# Designing a minibinder against copper resistance protein CopZ

The CopZ target sequence, possibly a single domain of the protein: MRRVAATALLAAGALALAGCGTGSDSGSGSGSGDSGADLSVSGAYMPQPVSDSMAAGFLTVTNDGDEAAELTSITSQIGQVTLHETVDSAMREMTDAEVPAHGRLVFESGANHLMFEKLKRKPKQGETVEIELHFAGTDPVTVEMPVKPATYRPASGH

The starting minibinder, 88 residues long: SLEELVRSSVAKAFDVSESDILSVEIEREYDEENDEWYYGIEVKIKKPPKKVRPPKSLPPFEGPPGQLMYKEGTLTFALPYPDELENQ

The two are predicted to dock like this:
């Protein structure tokens, strides 16, 4: 015969918001976050290559927006750029790269990295390399990558 | 020799036979800005694995190899010049 009654449990989230400014009052503790993607790049650098043909690059993309962004490509005048990741302790080329909403996509030494190939010239420390990060549905982001010593590692700033 | 040491360490760390390592090129360079030496290293592998695992270290060198990259049988990386190797 009949199945059990449907249980309509709503997880009415705890609406114990600090500040009762959620009414018609503007700016009184009610947080209206960013909408869409809100991208910025920091910590960009390239260790001086030890090869005539390949160079590594590192940076962090931060997304302060409410929507994820897909990094579709990176371009540079000095060569071709691909993205590489370490997954399950194995390096492989990334096919897709997403910057989560309110999150980051990190390229750092020993983990994910940019690889520049077919170099038109070998960058030297003290130079800068310009790149463009291309995202789906938004304008590209232009980044200047200072060329650092070959063994450079970003310190805690001290 | 340093070449033999690098060849052995790379073979172990990347799980390849030493006989499959075609060449090891080592350049020692001085970084005047930081007053330190480093090695730029390029290794070519005859029957290259399709994917590689980045090691946490390349004994007897300390720490992970800097700017490790791999493409179609060519490994490139930087290593700091360790004092322990001078004393071997």
């Amino acid at each position: 015969m009949r199945r059990v009654a449907a249980t309509a449990l709503l997880a009415a989230g705890a609406l114990a918001l600090a500040g009762c400014g959620t009414g018609s009052d503007s700016g009184s503790g009610s947080g209206s976050g960013d909408s869409g993607a809100d991208l910025s790049v920091s910590g960009a650098y390239m260790p001086q290559p030890v090869s005539d043909s390949m160079a590594a690059g590192f940076l962090t993309v931060t997304n302060d927006g409410d929507e994820a962004a897909e990094l579709t490509s990176i371009t540079s005048q000095i060569g071709q750029v691909t993205l590489h990741e370490t997954v399950d302790s194995a390096m492989r080329e990334m096919t897709d790269a997403e910057v989560p909403a309110h999150g980051r996509l990190v390229f750092e030494s020993g983990a994910n990295h940019l690889m520049f190939e077919k170099l038109k010239r070998k960058p030297k420390q003290g130079e800068t390399v310009e790149i463009e990060l291309h995202f789906a549905g938004t304008d590209p982001v232009t980044v200047e990558m200072p060329v650092k010593p070959a063994t450079y590692r970003p310190a805690s700033g001290h | 020799s340093l070449e033999e040491l690098v060849r052995s360490s790379v073979a172990k760390a990347f799980d390849v036979s030493e006989s499959d390592i075609l060449s090891v090129e080592i350049e020692r360079e001085y970084d005047e800005e930081n007053d330190e030496w480093y090695y730029g290293i390029e290794v070519k592998i005859k029957k290259p694995p399709k994917k590689v695992r980045p090691p946490k270290s390349l004994p007897p060198f300390e720490g992970p190899p800097g700017q490790l990259m791999y493409k179609e049988g060519t490994l490139t990386f930087a290593l700091p010049y360790p004092d322990e190797l001078e004393n071997q």

The site centered on target strands carrying M54, A55, A56 and M115, with acidic E117 and M91 nearby. Target loops around V50, Q125 and T151 completed the surface. Every structure and every change in binding here was predicted rather than measured. Each mutant was compared with the best design up to that point, which we will call the reference, and all edits were in the binder.

1. E42S was predicted to be damaging. The glutamate, on the binder's second strand, only grazed target S51, and the serine could not be placed reliably. So little contact left the loss unexplained, and the starting design remained the reference.

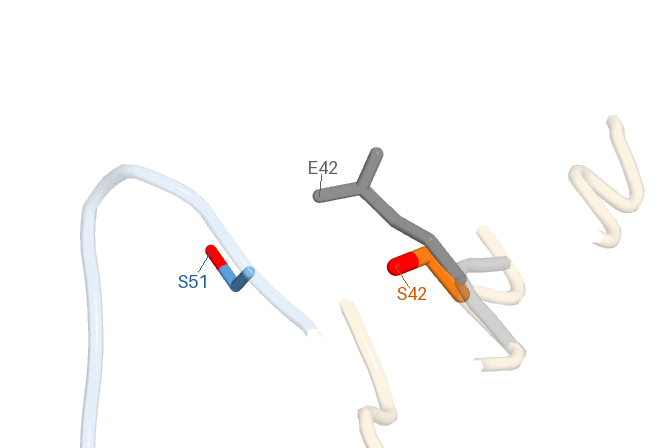
E42S is shown near target S51, with the old side chain gray, the new one orange and target residues blue. The close-ups each come from a single predicted structure, whose polar contacts are dashed; a bond that most other predictions lack is treated as absent in the text.

2. E29L was predicted to be tolerated, without gain, and was not kept. On the first strand, leucine reached target V50 where glutamate had no steady partner. Meanwhile, the binder's V52 left target M91 and its P64 left target R153, perhaps offsetting the new packing.

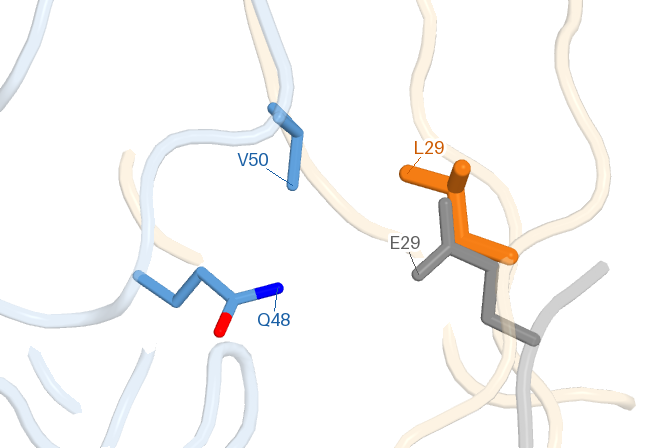
E29L with target Q48 and V50.

3. With G66L, the modelled interaction got stronger. This loop glycine had made no lasting contact, whereas leucine lay against target T151 and R153, plausibly covering their nonpolar parts. Binder D31 also gained a hydrogen bond to target Q125, although binder P64 lost its packing. This mutant became the reference.

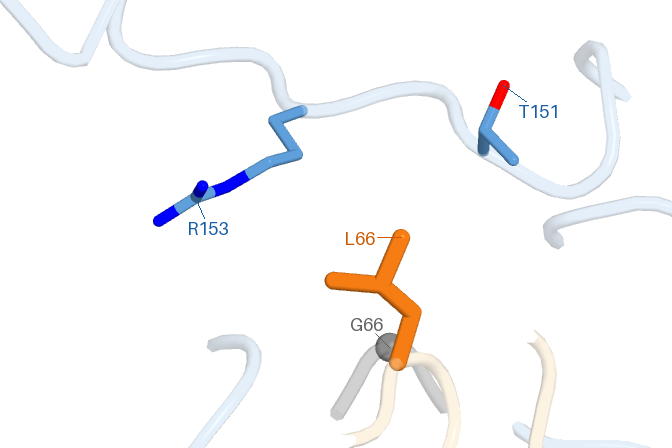
G66L beside target T151 and R153.

4. Q67G left predicted binding about the same. The loop glutamine had rested on target P47 and hydrogen-bonded to the backbone of Q48 and A150; glycine did neither. New polar links from binder E27, E29 and Y30 to target K122, Q48 and Q125, respectively, may have compensated. The glutamine stayed.

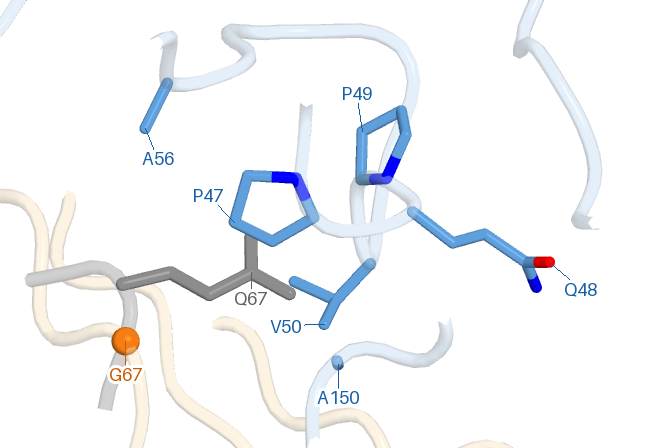
Q67G among target P47, Q48, V50 and A150.

5. M69V was also neutral in the prediction, and the reference stood. From the third strand, methionine had packed against target M54, A55, A56 and M115. The shorter valine reached all but A55, and binder T74 picked up target M54. Apparently a smaller hydrophobic residue could serve this patch.

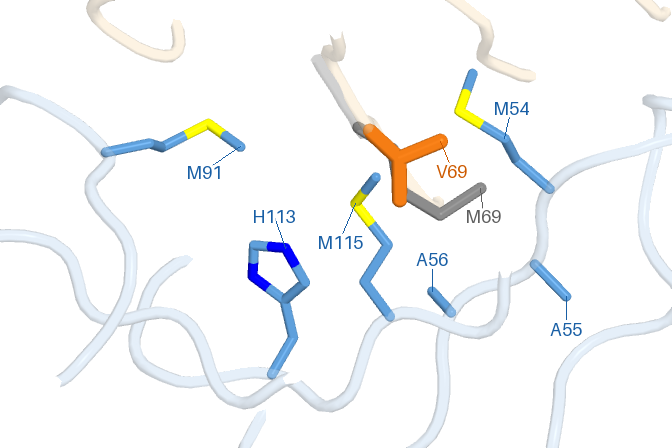
M69V facing target M54, A55, A56 and M115.

6. Y38M was predicted to destabilize the complex and was dropped. Methionine preserved this second-strand position's packing against target A150 and T151, but lost the contact with V50 and the hydrogen bond to Q48. Tyrosine's broad ring and polar hydroxyl probably suited this mixed surface better.

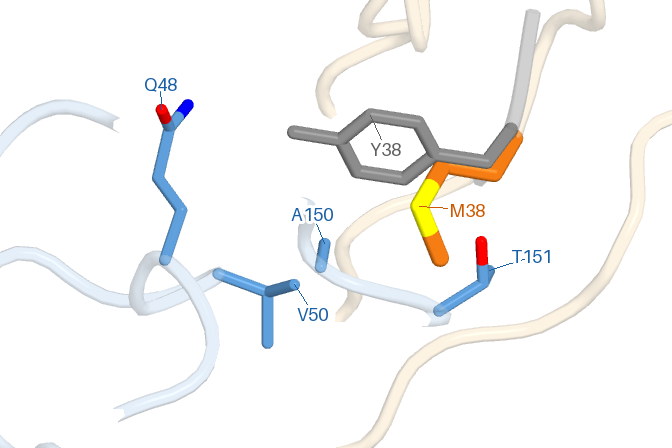
Y38M with target Q48, V50, A150 and T151.

7. K71R made little difference to the modelled interaction. The third-strand lysine had formed a salt bridge with target E117. Arginine kept it, added a bridge to target E93 and leaned on M54 and M115. The extra contacts brought no evident benefit, so lysine remained.

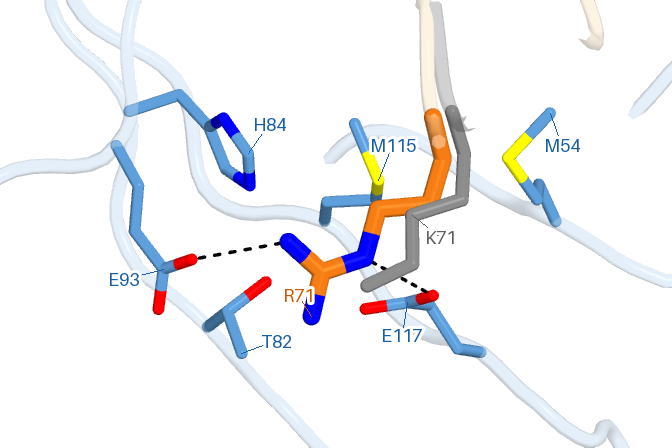
K71R with target M54, E93, M115 and E117.

8. The modelled interaction got weaker with F77V, which was set aside. On the fourth strand, both residues merely brushed target V50, while binder D31, N34 and E36 gained contacts with target T151. The interface offered no clear explanation; the ring may have supported the binder's own fold.

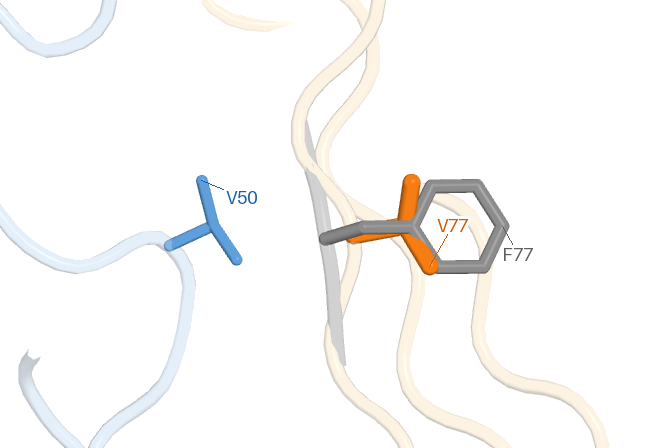
F77V near target V50.

9. D31E+K51E was predicted to be tolerated, leaving the reference unchanged. On the first strand, the longer acid still touched target P149 but lost the hydrogen bond to Q125. Loop position 51 stayed against target A90 despite its reversed charge, suggesting that this contact did not depend on charge.

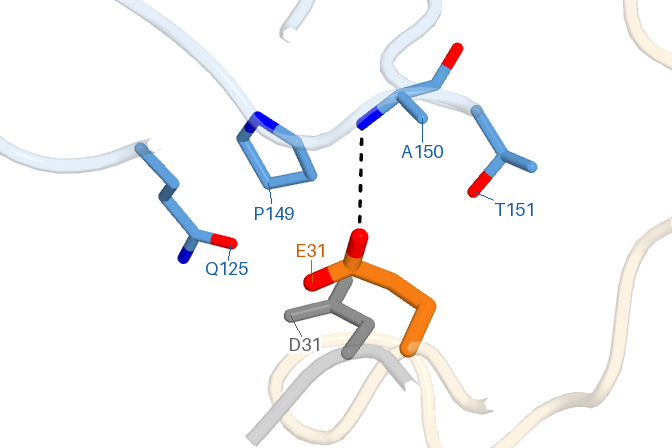
D31E with target Q125, P149, A150 and T151.

10. L68M neither helped nor hurt predicted binding and was not adopted. The loop leucine had packed against target M91, while methionine only skimmed M91 and H113. Binder T74 gained a contact, and binder K51 and P54 lost packing. A snug fit at position 68 seemed dispensable.

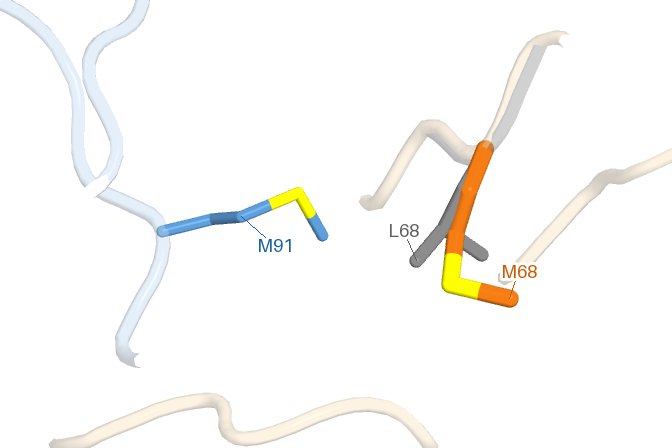
L68M beside target M91.

11. For K51A+R53K, the predicted stability of the complex held steady, as did the reference. Both loop residues loosened their hold on target A90, though the new lysine still lay against target S89. This edge of the interface appeared forgiving.

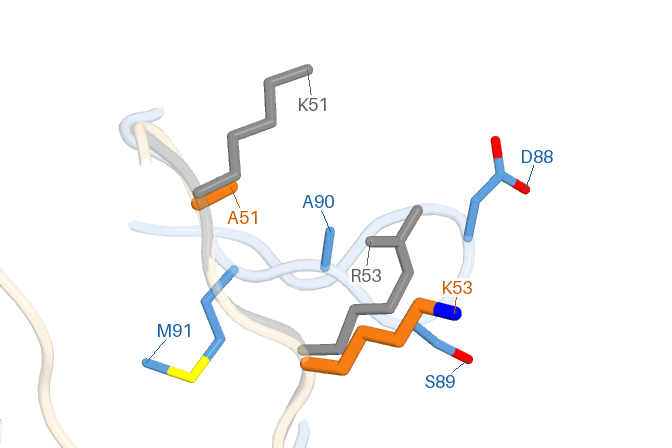
K51A+R53K with target D88, S89, A90 and M91.

12. K71P was predicted to be severely damaging and was rejected. Proline touched target M54 and M115, but the salt bridge to E117 vanished, and binder T76 came away from target M54. Proline also lacks the backbone amide hydrogen used in strand pairing, so distortion of the third strand may have compounded the lost charge.

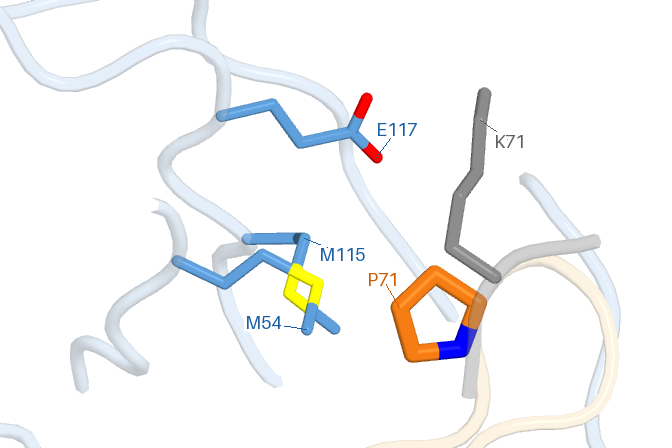
K71P with target M54, M115 and E117.

13. M69L was predicted to stabilize the complex and entered the reference. Leucine met the same target residues as methionine, namely M54, A55, A56 and M115, while binder E33 lost its hydrogen bond to target Q125. Why might it help? Leucine is less flexible than methionine and reaches farther than valine, so a better fit was plausible, though the contacts alone did not show it.

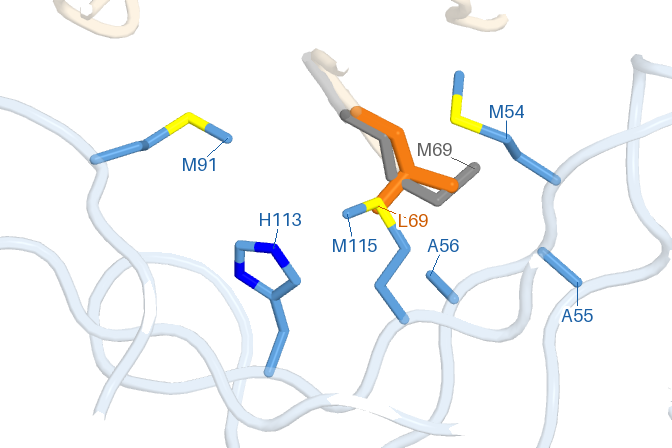
M69L facing target M54, A55, A56 and M115.

14. Y30K+Q67N was predicted to be advantageous, and both edits were carried forward. First-strand position 30, previously without a steady partner, gained a backbone hydrogen bond to target Q125. Asparagine retained the contacts with target P47 and the A150 backbone, but not Q48. Binder E27 paired with target K122, and binder E29 and D31 hydrogen-bonded to target Q48 and T151. Neither edit was tested alone, so we cannot divide the credit.

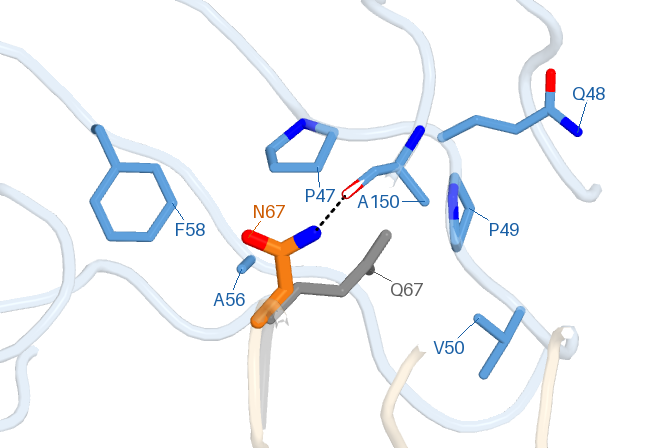
Q67N among target P47, Q48, V50 and A150.

15. K71S weakened the modelled interaction, and lysine was retained. Serine hydrogen-bonded to target E117 but gave up the salt bridge and the packing against M115. Binder N67 also lost its bond to target A150. Taken with arginine and proline, this suggested a preference for a long, positive side chain.

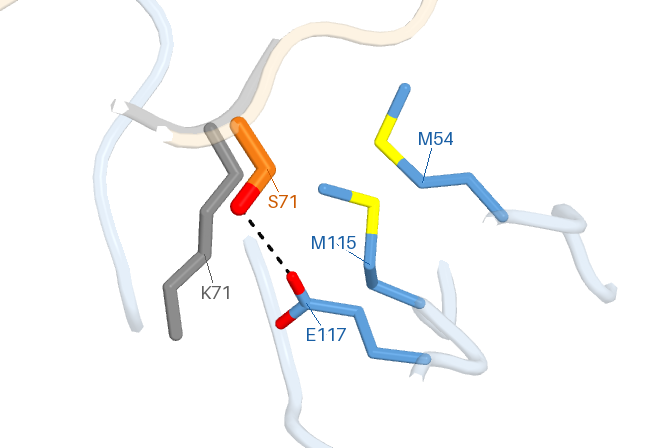
K71S with target M54, M115 and E117.

16. E33L+E42R came out about even in predicted binding and was not kept. In the loop, leucine stayed on target P149 but could not keep the salt bridge to K148. Arginine traded hydrogen bonds with target S51 and S53 for a bond to the V50 backbone and packing against V50 and S51. The binder's salt bridges to target K122 also disappeared, so gains and losses may have balanced.

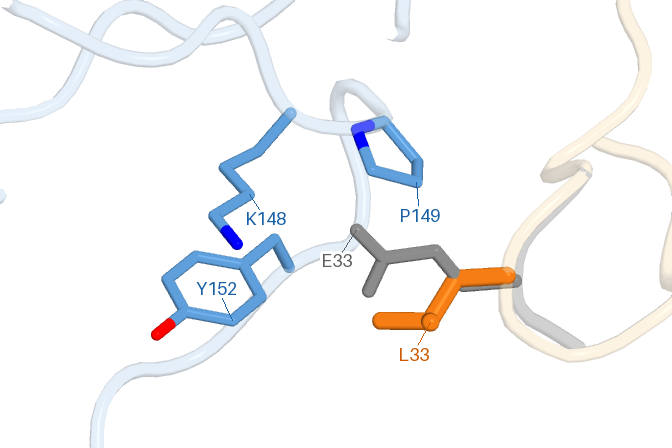
E33L near target K148, P149 and Y152.

17. I41F was predicted to destabilize the complex, so isoleucine stayed. Either residue made only glancing contact with target V50 from the second strand. Yet binder E27 lost target K122, and binder K30 lost target Q125, as other hydrogen bonds formed. The bulky ring may have shifted the binder's first strand.

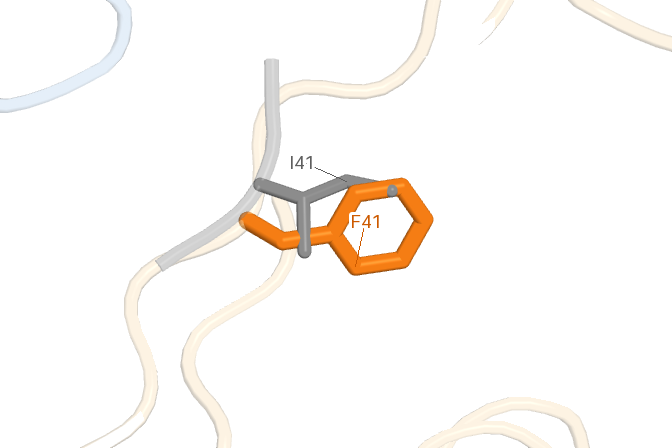
I41F, with no target residue close enough to be drawn.

18. With P82S, the modelled interaction got stronger, and this mutant became the reference. Neither residue at this loop position made steady contact with the target, and binder E29 lost a salt bridge to target K122. The contacts did not explain the gain, although relaxing proline's backbone constraint was one possibility.

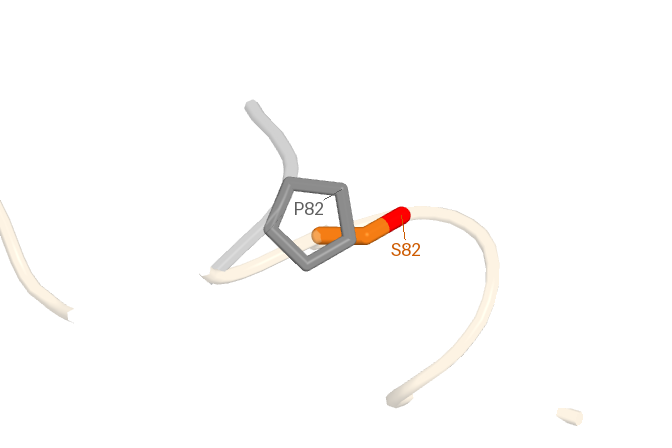
P82S, with no target residue near enough to appear.

The best design carried Y30K+G66L+Q67N+M69L+P82S. It was predicted to bind far better than the starting design, and its interface was modelled with confidence.

Its sequence was: SLEELVRSSVAKAFDVSESDILSVEIEREKDEENDEWYYGIEVKIKKPPKKVRPPKSLPPFEGPPLNLLYKEGTLTFALPYSDELENQ

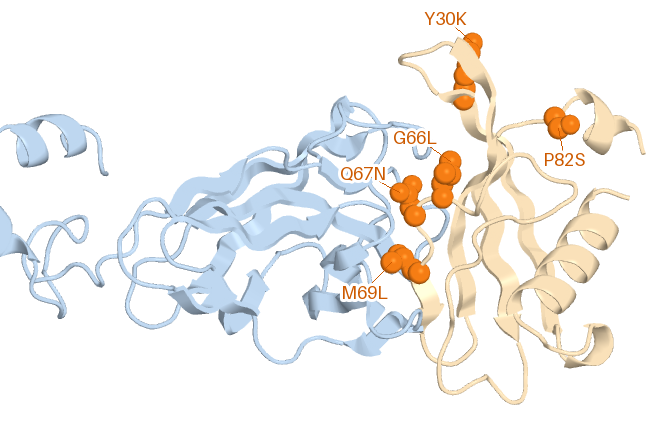
The whole final complex, with the target pale blue, the binder pale orange and side chains that differ from the start as orange spheres.

So what did CopZ want from a binder? The predictions favored a hydrophobic residue at binder position 69, with leucine the best of those tried, against target M54, A55, A56 and M115. They favored lysine or arginine at 71 opposite target E117, and tyrosine at 38 and leucine at 66 against the target loop around T151. Glutamate at 42, which ended up hydrogen-bonded to target S51 and S53, was preferred to serine. Lysine at 30 and asparagine at 67 were favored as a pair, and serine at 82 helped without steady target contact.

The predictions argued against serine and especially proline at 71, methionine at 38, and the size changes I41F and F77V, even though those positions scarcely met the target. Extra contacts alone did not ensure stronger predicted binding; the favored pattern was well-fitted hydrophobic packing beside a complementary charge, with polar links along the target's loops.